Side-chain recognition between an antibody Fv and a monooxygenase family protein

The target was an antibiotic biosynthesis monooxygenase family protein from Mycobacteriaceae.

Target sequence: MSDLTADHPVVFVNAIEIPSNQVDGFIAGWCDRADFMRHQPGFRDYRLLRAVMPDSGFQLINVARWDSQEAFGTATADPEFRAALQALNDNPDFHVTPNPGLYRVALQAQNASVDMSPTAADSGGPR

Starting Fv, with VH and VL each numbered sequentially: VH: EVQLQQSGAELARPGASVKLSCKASGYSFIWYAIQWVKQRPGQGLEWIGAILPIFDTTRYIQNFKGKATLTADKSSSTAYMQLSSLASEDSAVYYCARAGKPSTSDYLAYWGQGTSVTVSS VL: DIVMTQSPASLSMAIGEKVTIRCITSTDVKKSLNWYQQKPGEPPKLLISEATKLQPGVPSRFSSSGYGTDFVFTIENMLSEDVADYYCLQSKKLPLTFGGGTKLEIK

The two are predicted to dock like this:
């Protein structure tokens, strides 16, 4: 039988298709929409990435780290989260198409100088 | 194996509503859009809309806004389409289908067997 | 919405002949054009995705080409089992839209 302590951290990635003229408004409301998830057991952080290239097919990408797939699954099934999703889906100001996926880190590395430097400040994602 | 099992045939009166189901198995339900397609007898295929269960994101072709309502139940891995204010032009076979990739704007790779809806006066 | 013009609407071919079906899109869909076969009483079956990608288990006599707005579906050496309705579908942009279909029959 598998050992439950073998759970692995996961990274949720959502590549978001959204009209360029809606991006600023969508970002402006993000913190309120993300508030439920930030408080869920197993949530670590998120980064909402904005495209540098104006013709990118994905103007926004959300990258969120979770302690486990189970923690992510429990949070997304919560009725409060489902209600917030319905409110977003009914909002005529936004025409988003999500492209979500769940990943594990296969490899990672840092520049050796960053590992030695105290200057790499990261607030743990936007708040 | 990916399977989409649709509910049985519906016989309804004009003005009524019906709710069709599409039970998914063989894959992780929330990550793939379930899409719905209409086919009238002897007619071609018409896309109705799609729902992505992880976020309940819905899209509809204009003709079906107000006619069709798409929902999904994660706990039972089942997608639903409710058709309201039924009229004779709503008599058709309705298919659910799943995209080949986890996306709402992708080709339809897996299909349910279809549900026949008959609206009779 | 992207309008799909599929031709011909019906086609009668003899066994062994080459079948050609065209699909024209109203706007550039790049490679996001797909082909389906539907036999009576059955759901559509995906044959070719993304303009040229033959699905597993689909015979090599089926092929497709095109990019942008003009696509061609071909059956080399038609067999009796190829009698069906055929549809193109653009998957570039929501709403997804189908061509009007082609009924393929044996002459």
């Amino acid at each position: 039988m598998s050992d439950l302590t073998a759970d692995h951290p996961v990274v949720f990635v959502n590549a978001i298709e959204i009209p360029s003229n809606q991006v600023d408004g969508f970002i402006a409301g993000w913190c309120d929409r993300a508030d439920f998830m930030r408080h869920q057991p197993g949530f670590r952080d998120y980064r909402l990435l904005r495209a540098v290239m104006p013709d990118s097919g994905f103007q926004l990408i959300n990258v969120a780290r979770w302690d486990s797939q189970e923690a992510f699954g429990t949070a997304t099934a919560d009725p409060e989260f489902r209600a917030a999703l319905q409110a977003l889906n009914d909002n005529p100001d936004f025409h988003v198409t999500p492209n979500p996926g769940l990943y594990r880190v296969a490899l990672q590395a840092q520049n050796a100088s960053v590992d030695m430097s105290p200057t790499a400040a990261d607030s743990g994602g936007p708040r | 194996e990916v399977q989409l099992q649709q509910s049985g045939a519906e016989l309804a009166r004009p003005g009524a509503s019906v709710k069709l189901s599409c039970k998914a198995s063989g894959y992780s339900f929330i990550w793939y859009a379930i899409q719905w397609v209409k086919q009238r007898p002897g007619q071609g295929l018409e896309w109705i809309g799609a729902i992505l269960p992880i976020f309940d994101t819905t899209r509809y072709i204009q003709n079906f806004k107000g006619k069709a309502t798409l929902t999904a139940d994660k706990s039972s891995s089942t997608a639903y389409m409710q058709l309201s204010s039924l009229a004779s032009e709503d008599s058709a076979v309705y298919y659910c289908a799943r995209a080949g990739k986890p996306s709402t704007s992708d080709y339809l790779a897996y299909w349910g067997q279809g549900t026949s809806v008959t609206v009779s006066s | 919405d992207i309008v799909m013009t599929q031709s011909p609407a019906s086609l009668s071919m003899a066994i062994g002949e080459k079948v050609t079906i065209r699909c024209i899109t109203s706007t550039d869909v790049k490679k996001s054009l797909n082909w389906y076969q539907q036999k009576p009483g059955e759901p559509p079956k995906l044959l070719i995705s993304e303009a040229t990608k033959l699905q597993p288990g689909v015979p090599s006599r089926f092929s497709s080409s095109g990019y942008g707005t003009d696509f061609v579906f071909t059956i080399e050496n038609m067999l009796s089992e190829d009698v069906a309705d055929y549809y193109c579908l653009q998957s570039k942009k929501l709403p997804l839209t189908f061509g009007g279909g082609t009924k393929l029959e044996i002459k």

None of these binders was made or assayed; all structures and binding effects were predicted.

Variant 1. VH L52I impaired predicted binding relative to the starting design, which remained the reference. In CDR-H2, VH L52 had rested against target P98 and P100, whereas the isoleucine variant could not be placed reliably on the target. The two side chains are equal in size, so branching next to the backbone may have been a poor fit beside these prolines.

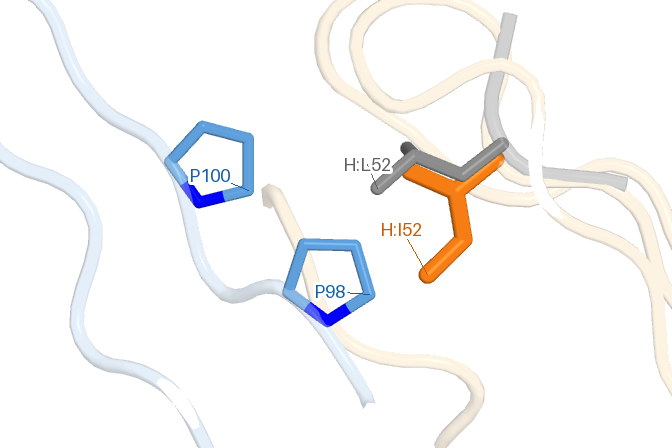
VH L52I laid onto the reference pose near target P98 and P100, with the old side chain gray, the new one orange and target residues blue. In every panel, a dashed line is a polar contact in that particular model; some don't hold up in repeat predictions, and the text doesn't count them.

Variant 2. With VH D56N, the modelled interface was far worse than that of the reference. VH D56 had formed a salt bridge with target R82 and a backbone hydrogen bond to target N89. The variant had no dependable binding geometry. Asparagine keeps roughly the shape of aspartate without its charge, which suggested that the charge mattered.

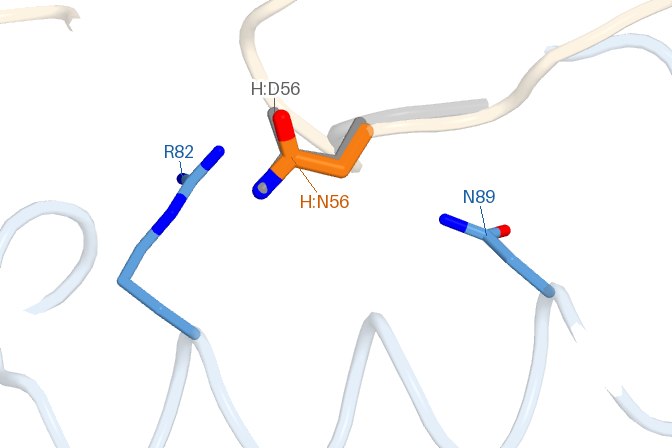
VH D56N superimposed on the reference pose, with target R82 and N89.

Variant 3. Once VH R59A was introduced, the Fv became a weaker binder in the prediction. VH R59 had hydrogen-bonded to target T97, which a methyl side chain cannot do. Loss of that bond was a plausible cause, although the variant's position on the target was uncertain.

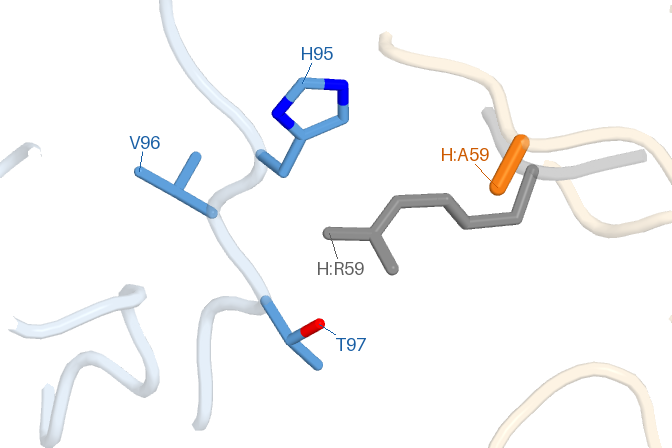
VH R59A laid onto the reference pose beside target H95, V96 and T97.

Variant 4. Carrying VH S103T, the Fv was expected to bind far less readily. In CDR-H3, VH S103 had hydrogen-bonded to target N99. Threonine retains a hydroxyl, so its extra methyl group may have crowded the site or disturbed the loop, but no trustworthy pose emerged to show this.

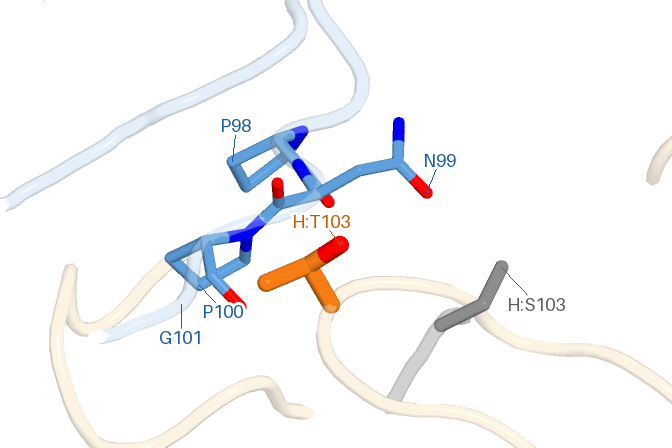
VH S103T overlaid on the reference pose, with target P98 through G101.

Variant 5. VH W31F + VH T104A + VL L94Y improved predicted binding, and this variant became the reference. In CDR-H1, VH F31 met the same largely nonpolar patch as the larger tryptophan: target F12, F72, P100, G101 and L102. VH residue 104 exchanged a glancing contact with target T97 for one with N99, while neither leucine nor tyrosine at VL position 94 held a steady contact. The gain could not be assigned to any single mutation.

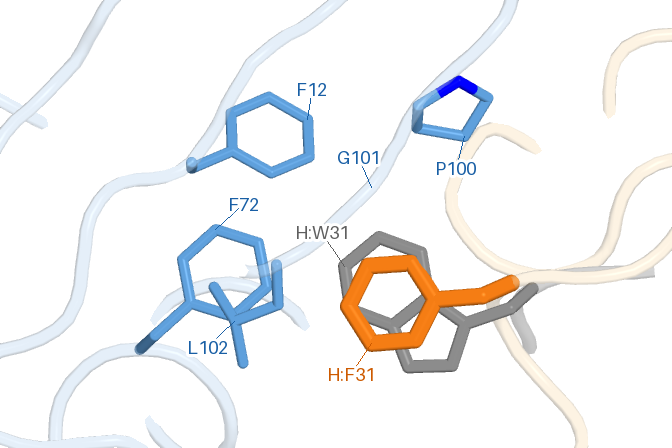
VH W31F among target F12, F72, P100, G101 and L102.

Variant 6. The computed interface for VH I54L was better than that of the reference, and the mutation was kept. Like isoleucine, leucine lay against target F12, F72 and P100 and bonded through its backbone to R82, but it also reached target T76. Moving the branch outward probably let it fill this hydrophobic site more fully.

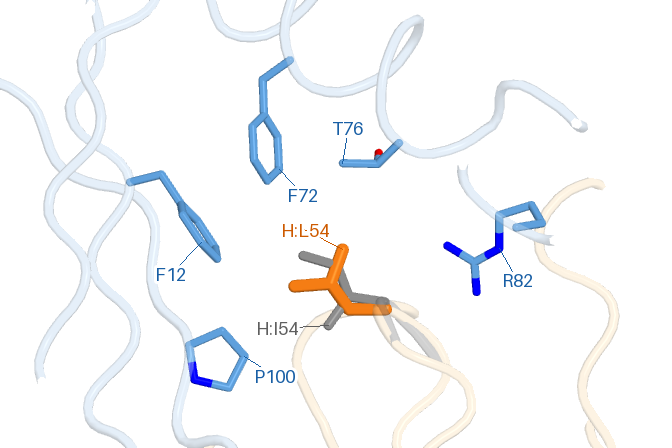
VH I54L with target F12, F72, T76, R82 and P100.

Variant 7. Once VH P53K+P102G+S103E was introduced, predicted binding weakened, and the reference stood. The Fv adopted a different pose. VH residue 53 lost its backbone bond to target R82, and VH residue 102 grazed target A83 and Q86 instead of N99 and P100. VH residue 103 traded its hydrogen bond to target N99 for a faint contact with A83. Those lost bonds may have explained the decline, but the three effects could not be separated.

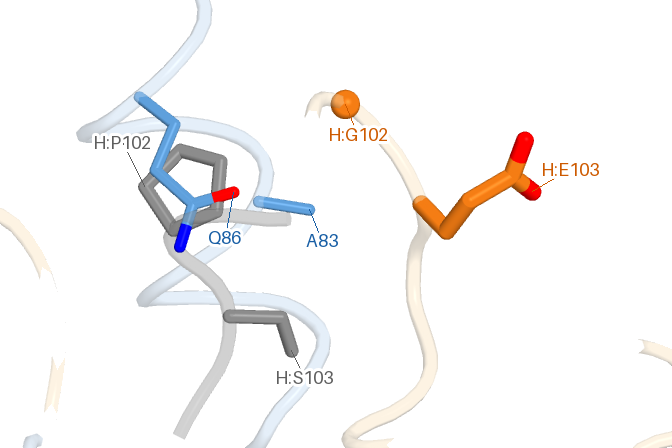
VH P102G and S103E near target A83 and Q86, with the old binder laid onto the new pose.

Variant 8. With VH S103K, the Fv was predicted to bind much less readily. Serine's hydrogen bond to target N99 had no identifiable replacement, because the variant found no convincing pose. As with threonine, a larger side chain appeared hard to accommodate here.

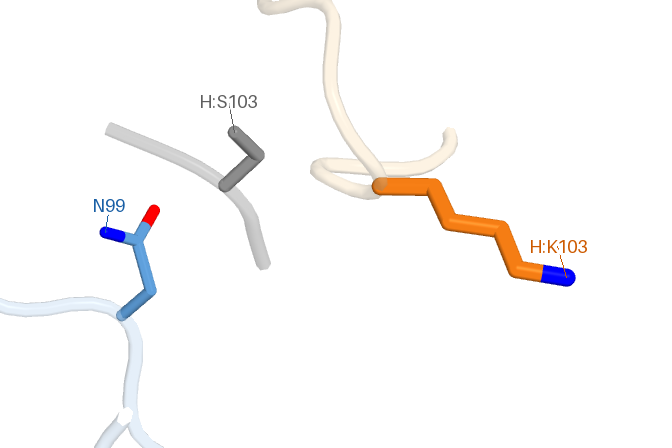
VH S103K superimposed on the reference pose beside target N99.

Variant 9. VH D106R impaired modelled binding and was not adopted. The aspartate in CDR-H3 had made no lasting contact with the target, whereas arginine formed a salt bridge with target E17. The charges were complementary, so this contact did not explain the loss.

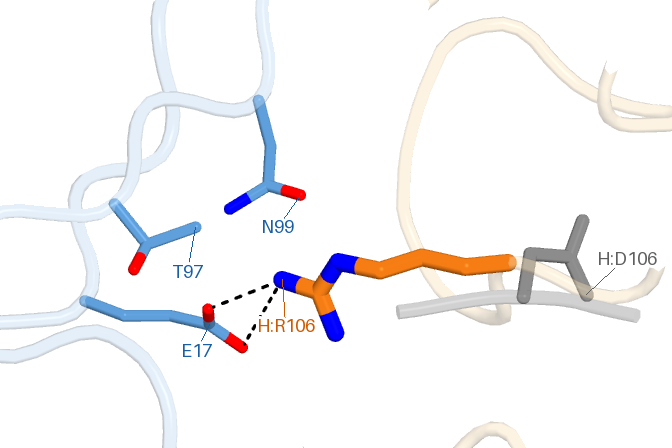
VH D106R with target E17, T97 and N99.

Variant 10. For VH P53A, the predicted interface was about equal to that of the reference, which was retained. Both residues hydrogen-bonded to target R82 through the backbone, an interaction that apparently did not need the proline ring.

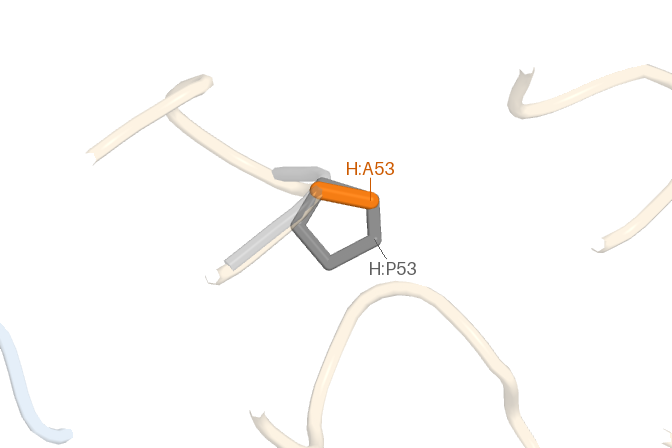
VH P53A, with no target residue near enough to be drawn.

Variant 11. Once VH S103L was in place, the Fv became a far weaker binder in the model. Leucine had no hydroxyl to reproduce serine's bond to target N99, and the arrangement of the complex was left unresolved. Polar, charged and nonpolar replacements had now all fared poorly, suggesting that serine's small size mattered, perhaps along with its hydrogen bonding.

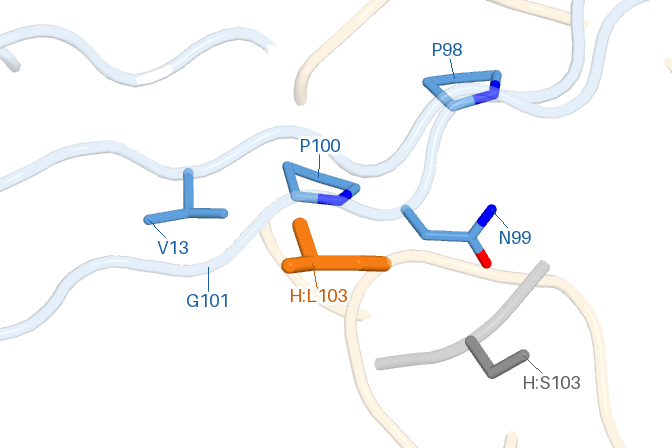
VH S103L laid onto the reference pose, with target V13 and P98 through G101.

Variant 12. Bearing VH D56T, the Fv was expected to bind far less readily. The backbone bond to target N89 survived, but the salt bridge with target R82 became an ordinary hydrogen bond. Together with the asparagine result, this implied that a neutral polar group could not stand in for the carboxylate.

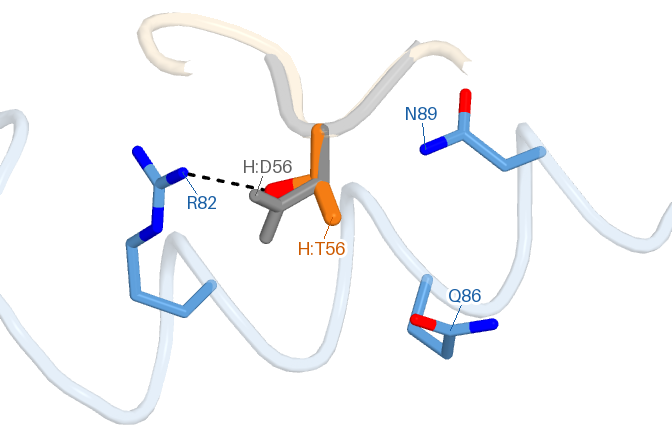
VH D56T with target R82, Q86 and N89.

Variant 13. VH A104E severely impaired predicted binding. In the reference, VH A104 made a backbone hydrogen bond to target N99; glutamate lost it and leaned against target T97 instead. The longer, charged side chain may have displaced the loop, and repulsion from nearby target E17 may have contributed.

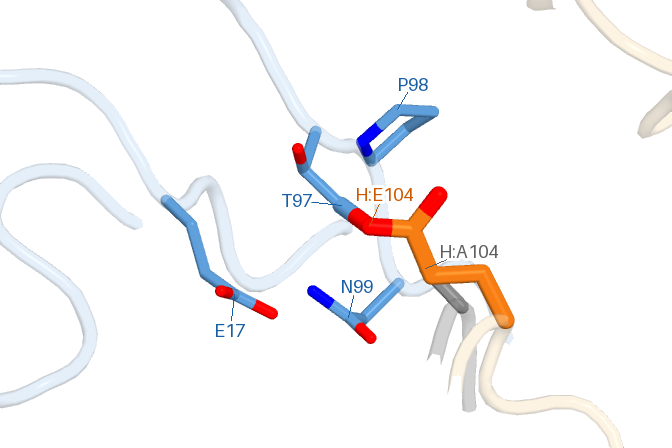
VH A104E with target E17, T97, P98 and N99.

Variant 14. The modelled interface for VH L52Q was better than that of the reference, which this variant replaced. Glutamine, unbranched near the backbone, preserved leucine's packing against target P98 and P100. Nearby, VH F55 gained contact with target N14 and lost it with F81, VH T57 gained a hydrogen bond to target N89, and VH P53 lost its backbone bond to target R82. The benefit may therefore have come from a resettling of CDR-H2.

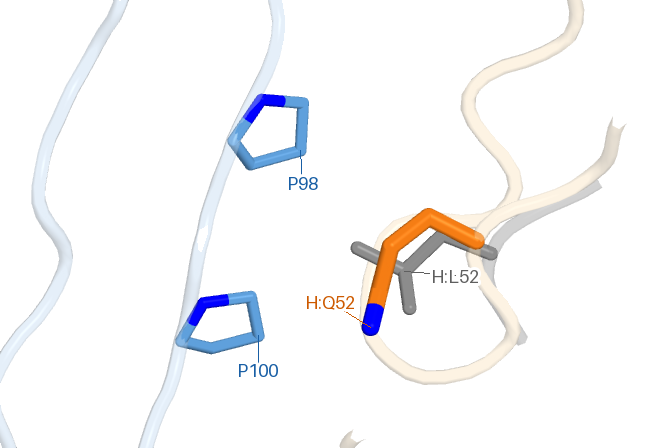
VH L52Q beside target P98 and P100.

Variant 15. Once VH D106R was introduced into this reference, the Fv became a tighter predicted binder, and the mutation was kept. Arginine again replaced an unengaged aspartate and paired with target E17, but this time VH A104 also gained packing against target F58. The background differed from that of variant 9 only by VH L52Q, which may have allowed CDR-H3 to form the bridge in a more favorable position.

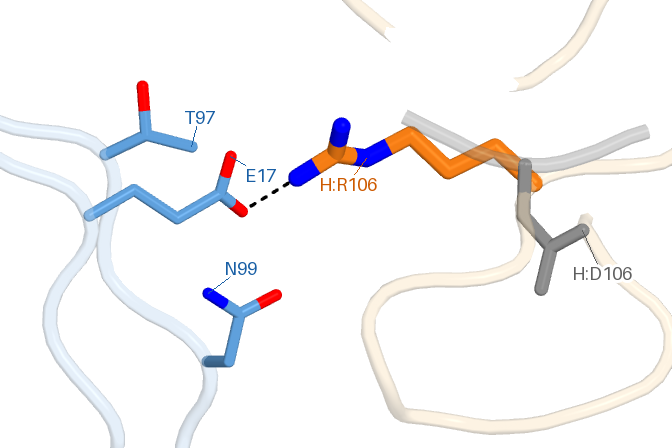
VH D106R alongside target E17, T97 and N99.

The best design overall was variant 15, combining VH W31F+L52Q+I54L+T104A+D106R with VL L94Y. It was predicted to bind far better than the starting Fv, and its interface was modelled with confidence.

Final sequence: VH: EVQLQQSGAELARPGASVKLSCKASGYSFIFYAIQWVKQRPGQGLEWIGAIQPLFDTTRYIQNFKGKATLTADKSSSTAYMQLSSLASEDSAVYYCARAGKPSASRYLAYWGQGTSVTVSS VL: DIVMTQSPASLSMAIGEKVTIRCITSTDVKKSLNWYQQKPGEPPKLLISEATKLQPGVPSRFSSSGYGTDFVFTIENMLSEDVADYYCLQSKKYPLTFGGGTKLEIK

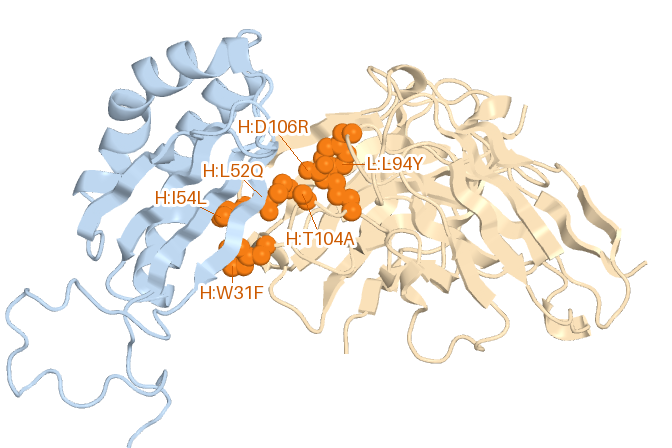
The whole final complex, with the target pale blue, the binder pale orange and side chains that differ from the start as orange spheres.

Against this target, the predictions favored a hydrophobic center: phenylalanine at VH 31 and leucine at VH 54 over target F12, F72 and P100, joined by the unvaried VH F55. At VH 52, beside target P98 and P100, glutamine did better than leucine, and isoleucine did worse.

Around that center, they favored an acidic side chain at VH 56 for target R82, and arginine at VH 59, which in the final model hydrogen-bonded to target H95, T97 and the backbone of V96. Arginine at VH 106, facing target E17, helped only with VH Q52 present. VH A104 and VL Y94 ended against target F58 and T97 respectively, although neither mutation was tried alone. Serine was preferred at VH 103, even though its bond to target N99 was not among the final contacts.

The changes to avoid, by these predictions, were neutralizing VH D56, truncating VH R59, enlarging VH S103 and placing glutamate at VH 104.